# Editing a minibinder against a DUF7446 family protein

The target is a DUF7446 family protein from Alcaligenaceae, or possibly one domain of it.

Target sequence: MPNAKHPFRLAMSPLTRTIFAGRIRQREGYAKAVGVRHDVTADFYACLIQMAESHSGEFTITANGRPAYDVIVRARTQDAKP

Starting binder: NNDDWEIEVFYKRKGNRIRLRIRLRVDGEEFEGRAVVEVDENGIIRKILHFELKADPLSEEQKRNILLFAVSLAAQ

Co-folded model of the target and the binder:
């Protein structure tokens, strides 16, 4: 049962600030990321953009039934320079 | 970018305060740190009461991100 105590989670790498998918070994008073970490930064951004677009460009993240954060995604304009 | 890292977190929580001991390994080199933080109900750091991580190869930004990562694991 290789994953019974190591839930699979997304997290931000503290060294590169990329998003990885990996397993966390955790028990009371102890935690460690274990095993292979998969860089899923591009997929994370794609999902974030898709979610915002499905909500007309922005959505709210709630905590305890209340709005806690707004997420706004806006495409940048890439104009030519002089 | 460096993918050869491991972080172990030993922690004790008392109310909104978390005491942490951090073992960090980067490219085979080991470091230790300690921290005391206060968090909100979502595990977001509200105050850093103490933070020490002697890891000379790392920038101050990377050390701060290591604290954020360690607290996110402990606050789950």
């Amino acid at each position: 049962m290789p994953n019974a105590k190591h839930p699979f989670r997304l997290a931000m790498s503290p060294l590169t600030r990329t998003i990885f998918a990996g397993r966390i070994r955790q028990r009371e008073g102890y935690a460690k990321a274990v095993g292979v970490r998969h860089d899923v930064t591009a997929d994370f951004y794609a999902c974030l953009i898709q979610m915002a677009e499905s909500h007309s460009g922005e959505f709210t993240i709630t905590a305890n039934g209340r709005p806690a954060y707004d997420v706004i995604v806006r495409a940048r304009t890439q104009d030519a320079k002089p | 970018n460096n993918d050869d890292w491991e972080i172990e977190v030993f922690y004790k929580r008392k109310g909104n305060r978390i005491r942490l001991r951090i073992r960090l390994r980067v490219d085979g080199e080991e470091f230790e740190g300690r921290a005391v933080v206060e968090v909100d109900e979502n595990g977001i750091i509200r105050k850093i009461l103490h933070f020490e991580l002697k890891a000379d190869p790392l920038s101050e930004e990377q050390k701060r991100n290591i604290l954020l990562f360690a607290v996110s694991l402990a606050a789950q």

All structures here are computer models, and every effect on binding is predicted from them rather than measured.

## The binder's N-terminal loop and first strand

The first mutant changes asparagine 2 to aspartate, isoleucine 44 to histidine and glutamate 61 to arginine. Asn2 grazes target Thr16, Ile44 grazes target Tyr69, and Glu61 forms a salt bridge with target Arg17. Predicted affinity stays about level, so the starting design remains the parent. Asp2 has no lasting contact, and His44 still skims the tyrosine. Arg61 lies against Arg17 despite their like charges, suggesting that the salt bridge is dispensable.

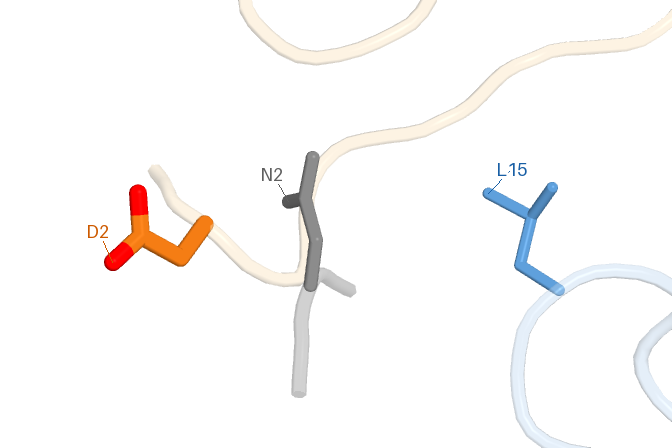
Asparagine 2 to aspartate near target Leu15, with the old side chain gray, the new one orange and target residues blue. Each close-up shows one of several predicted models, with close polar atoms joined by dashes; the text goes by what most predictions agree on, which may be fewer bonds.

Next come tryptophan 5 to glutamate and glutamine 62 to tryptophan. Trp5 covers target Ser13, Pro14, Leu15, Phe20 and Arg37, and Gln62 hydrogen-bonds to the backbone of that leucine. The mutant ties with the parent in silico and is set aside. Glu5 retains packing only on Leu15 but forms a salt bridge with Arg37, while Trp62 also settles on Leu15. These contacts may offset the lost ring.

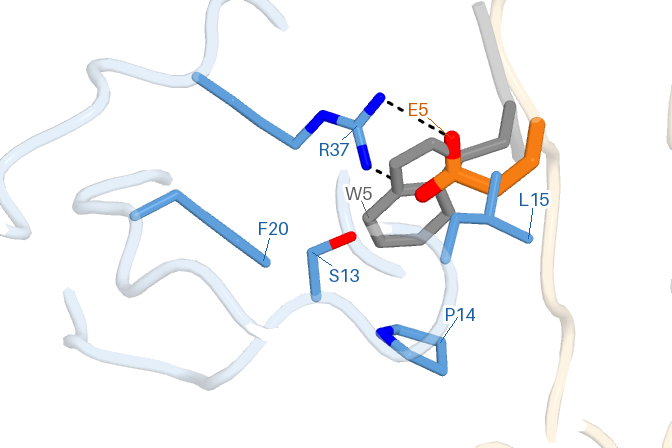
Tryptophan 5 to glutamate, with target Ser13, Pro14, Leu15, Phe20 and Arg37.

Asparagine 2 to proline is paired with isoleucine 7 to valine. Asn2 brushes target Thr16, and Ile7 lightly touches target Pro14, Ala31, Lys32 and Ala33. The pair is predicted to improve binding and becomes the parent. Pro2 rests on Thr16, Val7 no longer reaches Pro14, and binder Asp40 gains a hydrogen bond to target Tyr69. Proline may stiffen the loop, or valine may fit better, but the two effects cannot be separated.

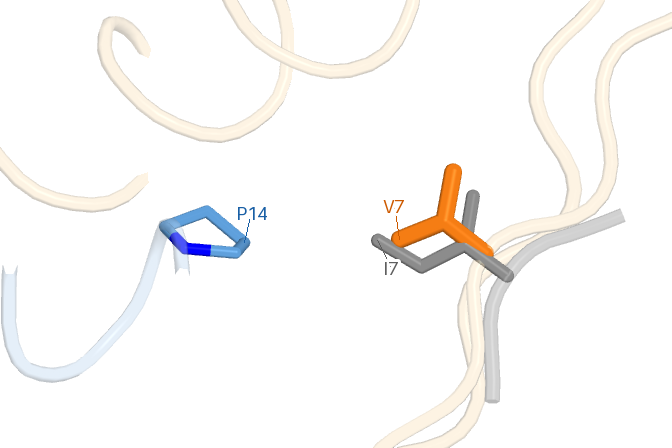
Isoleucine 7 to valine, beside target Pro14.

Along the first strand, a mutant combines tryptophan 5 to isoleucine, valine 9 to methionine and phenylalanine 10 to valine. Trp5 covers the patch around target Pro14, Val9 pairs backbones with target Ala31, and Phe10 leans on target Tyr30. Predicted affinity decreases sharply, and the parent stays. Met9 preserves the pairing and adds packing, but Ile5 packs only against target Leu15 and Val10 hardly reaches Tyr30. Losing both aromatic surfaces without a new salt bridge is a plausible cause.

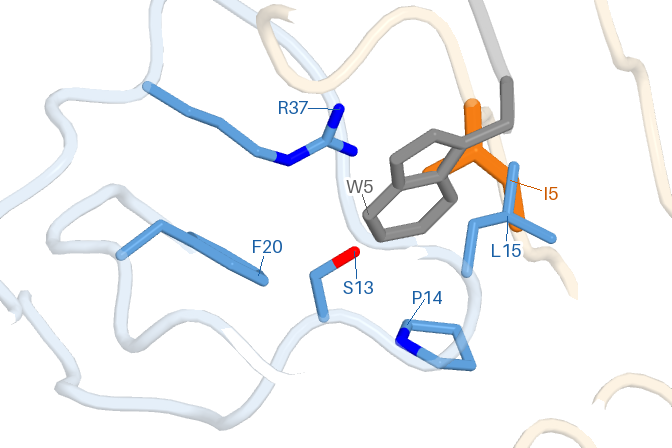
Tryptophan 5 to isoleucine, with target Ser13, Pro14, Leu15, Phe20 and Arg37.

## The helix and the loop around binder position 42

The next edits are valine 26 to alanine and phenylalanine 69 to asparagine. Val26 skims target Leu15, while Phe69, on the helix, sits against target Ala11, Pro14 and Phe20. This mutant comes out behind in the prediction and is dropped. Ala26 still skims the leucine. Asn69 hydrogen-bonds to the backbone of target Met12 but leaves Ala11 and Phe20, and binder Leu73 loses contacts too. A small amide is probably a poor cover for this nonpolar surface, though the alanine may contribute.

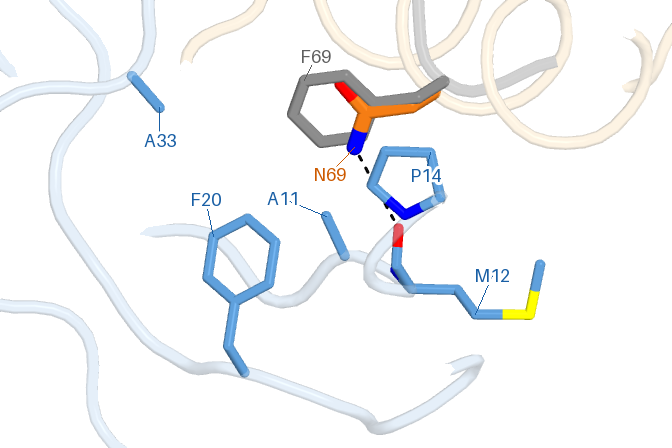
Phenylalanine 69 to asparagine, with target Ala11, Met12, Pro14, Phe20 and Ala33.

A single edit follows, asparagine 42 to leucine, at a loop residue that rests on target Tyr69. Predicted affinity increases, and the mutant takes over as parent. Leu42 contacts both that tyrosine and target Ala63. Leucine is close to asparagine in size but has no polar group to strip of water, which likely suits a site made of a methyl group and an aromatic ring.

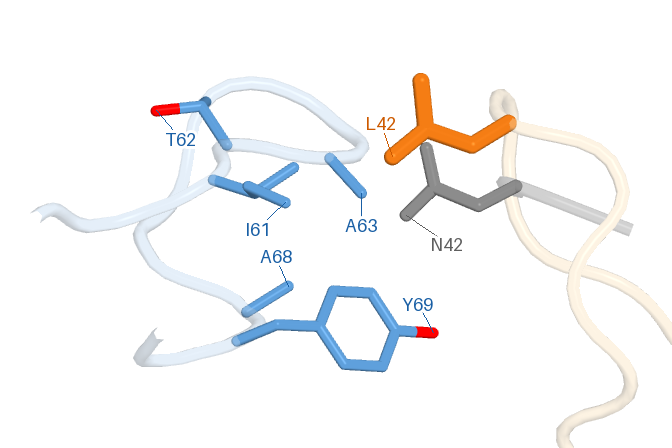
Asparagine 42 to leucine, with target Ile61, Thr62, Ala63, Ala68 and Tyr69.

Lysine 14 to glutamate, valine 39 to isoleucine and leucine 42 to aspartate are made together. Of the old residues, only Leu42 has steady contacts, with target Ala63 and Tyr69. The mutant underperforms in silico, leaving the parent in place. Glu14 and Ile39 make no steady contact, and Asp42 loses the tyrosine. Binder Asp40 and Glu41 come off Ala63, and Glu41 loses its hydrogen bond to the backbone of target Asn64. Another acid in an already acidic loop may unsettle it.

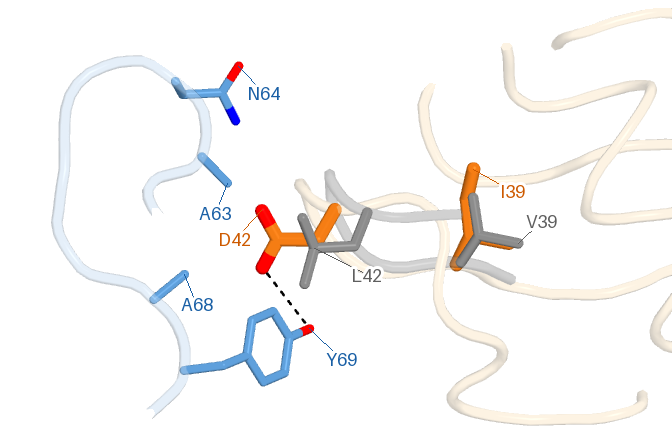
Leucine 42 to aspartate and valine 39 to isoleucine, with the old binder laid onto the new pose beside target Ala63, Asn64, Ala68 and Tyr69.

On the helix, isoleucine 66 to phenylalanine alters a residue lying against target Pro14. The model sees little difference in binding, so isoleucine stays. Phe66 also reaches target Leu15, but binder Leu73 loses its contacts with target Gln26 and Lys32. Gains and losses may cancel.

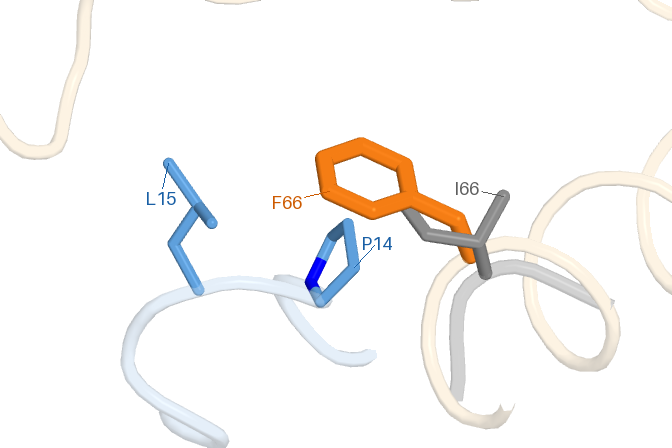
Isoleucine 66 to phenylalanine, with target Pro14 and Leu15.

The next mutant carries aspartate 40 to asparagine, histidine 50 to tyrosine and leucine 68 to arginine. Asp40 touches target Ala63 and hydrogen-bonds to target Tyr69, while the other two have no regular partner on the target. It comes out ahead in the prediction, and all three edits pass into the parent. Asn40 makes the same contacts as aspartate, and Tyr50 and Arg68 make no steady ones, so contacts do not explain the gain. Overall charge or the binder's own fold could be involved.

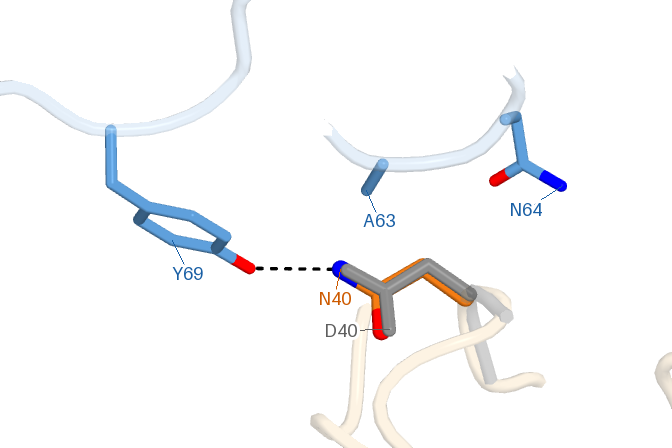
Aspartate 40 to asparagine, with target Ala63, Asn64 and Tyr69.

## Around the target's Tyr30 strand and its neighboring patches

Glutamate 8 to aspartate accompanies leucine 73 to isoleucine. Glu8 lies across target Tyr30 and Lys32, hydrogen-bonding to the tyrosine. Leu73 nestles against target Ile24, Ala31 and Lys32, with a backbone hydrogen bond to target Gln26. Predicted binding is essentially unchanged, and the parent is kept. Both replacements preserve these contacts, as their similar chemistry would suggest. Asp8 adds a salt bridge to Lys32, while binder Val26 slips off target Leu15.

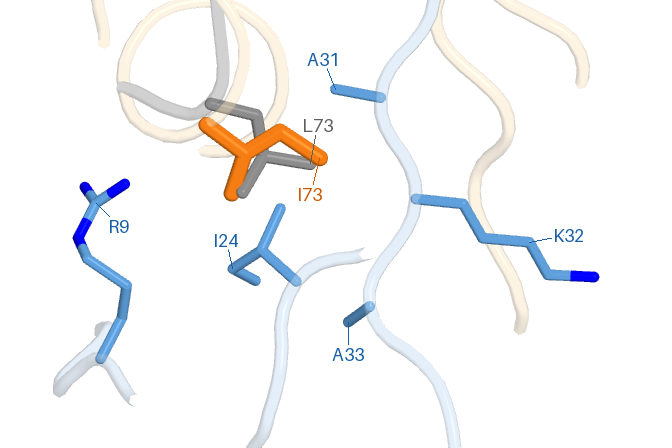
Leucine 73 to isoleucine, with target Arg9, Ile24, Ala31, Lys32 and Ala33.

Valine 7 to lysine changes a residue that only brushes target Ala31, Lys32 and Ala33. This lone edit is predicted to impair binding severely and is discarded. Lys7 makes only glancing contacts itself, but binder Trp5 loses its packing on target Ser13, Pro14 and Leu15. A long, charged chain probably cannot be accommodated here without displacing its neighbors. A position can matter greatly even when it scarcely touches the target.

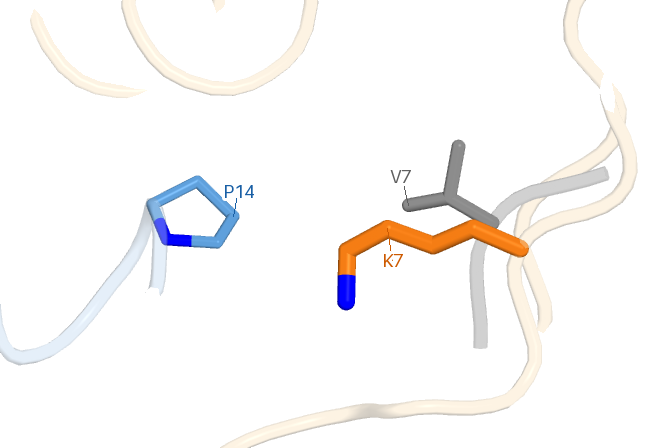
Valine 7 to lysine, beside target Pro14.

Leucine 42 to lysine comes with isoleucine 66 to leucine. Leu42 sits on target Ala63 and Tyr69, and Ile66 on target Pro14. By the model, the mutant is less likely to bind, and it is not kept. Leu66 holds the proline contact and the helix picks up others, but Lys42 leaves the tyrosine and merely skims target Ile61, Thr62 and Ala63. The loss of nonpolar packing at position 42 is the likelier cause.

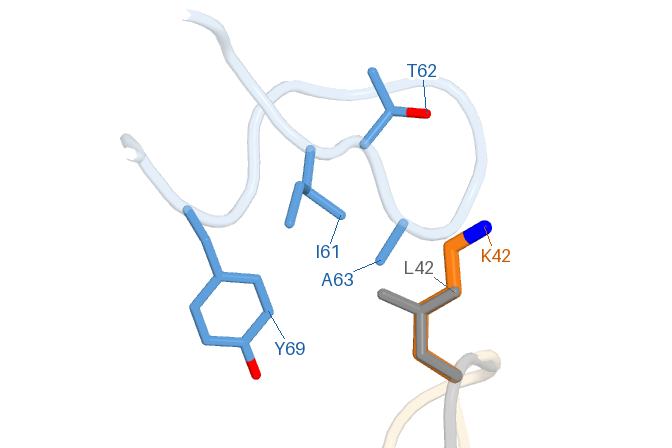
Leucine 42 to lysine, with target Ile61, Thr62, Ala63 and Tyr69.

Another mutant joins proline 2 to valine, phenylalanine 69 to isoleucine and leucine 73 to histidine. Pro2 rests on target Thr16, Phe69 on target Ala11, Pro14 and Phe20, and Leu73 on target Ile24, Ala31 and Lys32. Predicted affinity falls steeply, so the parent stands. Val2 loses the threonine, Ile69 shifts to target Met12, Ser13 and Pro14, and His73 holds only Ile24. Packing is disturbed at all three sites, so no single edit can be blamed.

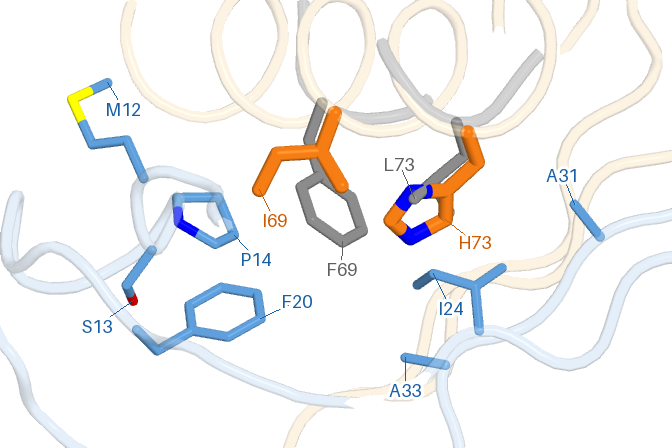
Leucine 73 to histidine and phenylalanine 69 to isoleucine, with target Met12, Ser13, Pro14, Phe20, Ile24, Ala31 and Ala33.

Phenylalanine 10 to tryptophan enlarges the ring that leans on target Tyr30. The two designs come out about even in the prediction, and phenylalanine is retained. Trp10 has the same partner and finds no other, so the extra ring area appears to go unused.

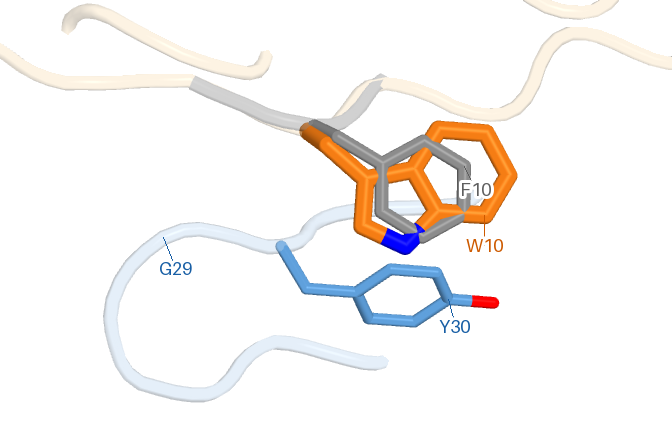
Phenylalanine 10 to tryptophan, with target Gly29 and Tyr30.

Tryptophan 5 to phenylalanine is combined with leucine 24 to valine. Trp5 spans target Ser13, Pro14, Leu15, Phe20 and Arg37, whereas Leu24 has no steady target contact. The pair is predicted to impair binding and is left behind. Phe5 touches all the same residues and Val24 again has no steady partner, so the contacts offer no explanation. The smaller ring may cover less surface, or valine may loosen the binder's own packing.

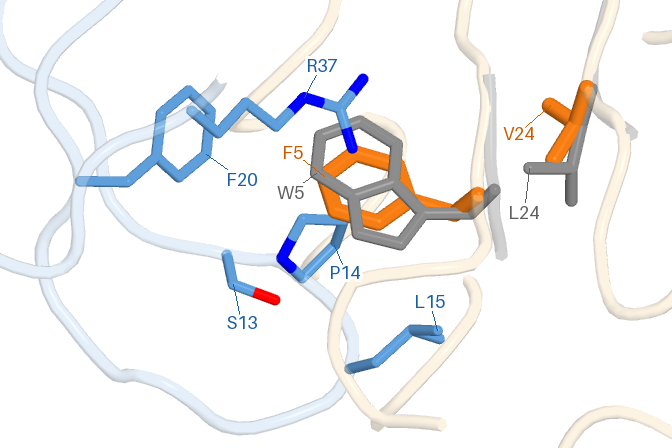
Tryptophan 5 to phenylalanine, with target Ser13, Pro14, Leu15, Phe20 and Arg37.

Leucine 42 to glutamine is tried with leucine 73 to methionine. Leu42 contacts target Ala63 and Tyr69, and Leu73 contacts target Ile24, Ala31 and Lys32. In silico the mutant underperforms by a wide margin, and both leucines stay. Met73 keeps those partners and adds target Ala33. Gln42 loses the tyrosine, and binder Asn40 and Glu41 lift off Ala63. This echoes the aspartate mutant, although the flexible methionine may share the cost.

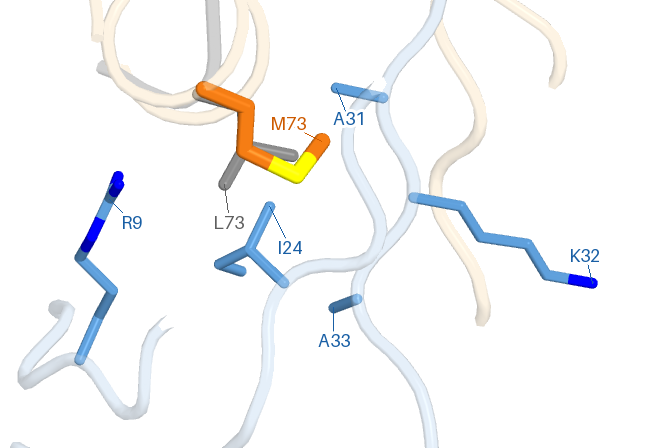
Leucine 73 to methionine, with target Arg9, Ile24, Ala31, Lys32 and Ala33.

Arginine 46 to methionine removes a charge from a residue that grazes target Tyr69. Predicted affinity holds steady, and the parent is unchanged. Met46 touches the tyrosine just as lightly, suggesting that this position is peripheral.

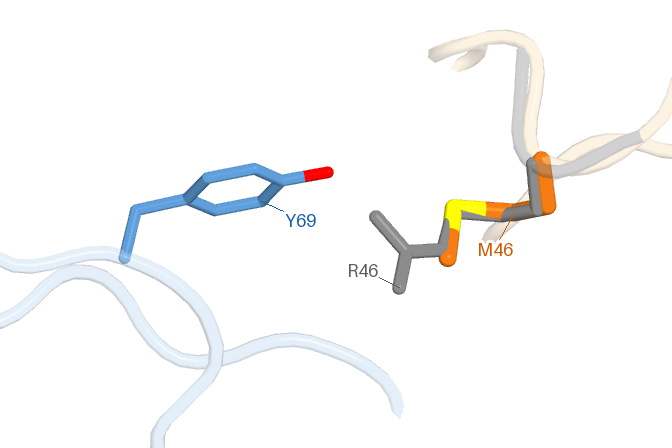
Arginine 46 to methionine, beside target Tyr69.

Tryptophan 5 to isoleucine, glutamate 8 to valine and tyrosine 11 to serine all fall on the first strand. Trp5 covers the patch around target Pro14, and Glu8 hydrogen-bonds to target Tyr30. Tyr11 lies on target Gly29 and Tyr30 and hydrogen-bonds to target Gln26. The mutant finishes far behind in the prediction and is dropped. Ile5 packs only on target Leu15, Val8 loses the hydrogen bond, and Ser11 keeps just its backbone pairing with Gly29. Backbone pairing seemingly cannot make up for so much lost side-chain contact.

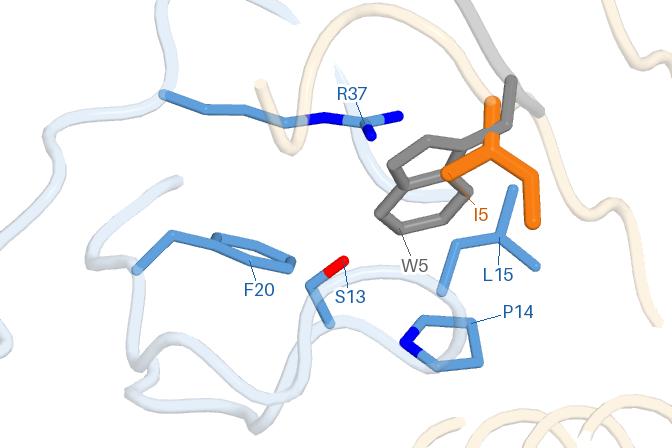
Tryptophan 5 to isoleucine, with target Ser13, Pro14, Leu15, Phe20 and Arg37.

## What the predictions favor

The best design carries Pro2, Val7, Asn40, Leu42, Tyr50 and Arg68. Its predicted binding is far better than the starting design's, and its interface is modelled with confidence.

Best design: NPDDWEVEVFYKRKGNRIRLRIRLRVDGEEFEGRAVVEVNELGIIRKILYFELKADPLSEEQKRNILRFAVSLAAQ

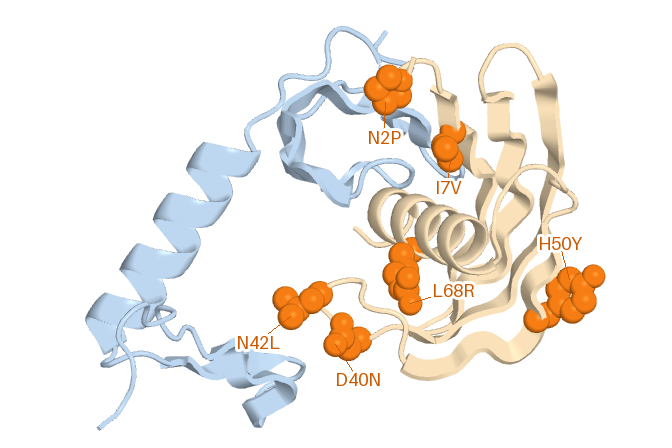
The whole final complex, with the target pale blue, the binder pale orange and side chains that differ from the start as orange spheres.

The predictions favor a binder strand that pairs with the target backbone at Gly29 and Ala31. On that strand, aromatic residues at 10 and 11 lie against target Tyr30, and an acid at 8 hydrogen-bonds to it. Position 7 suits a compact nonpolar residue, and lysine there is strongly disfavored.

The patch around target Pro14 and Phe20 is covered by binder Trp5 and Phe69. Replacing either accompanies lower predicted affinity, always alongside other edits. The exception is Glu5 together with Trp62, which breaks even. Against target Ile24 and Ala31, binder position 73 accepts leucine or isoleucine, while the mutants carrying histidine or methionine fare poorly.

The clearest predicted gain from a single edit is leucine at binder position 42, against target Ala63 and Tyr69. Charged or polar residues there are best avoided. Extra bulk at binder positions 10 and 66 brings no predicted benefit, and neither does methionine at 46.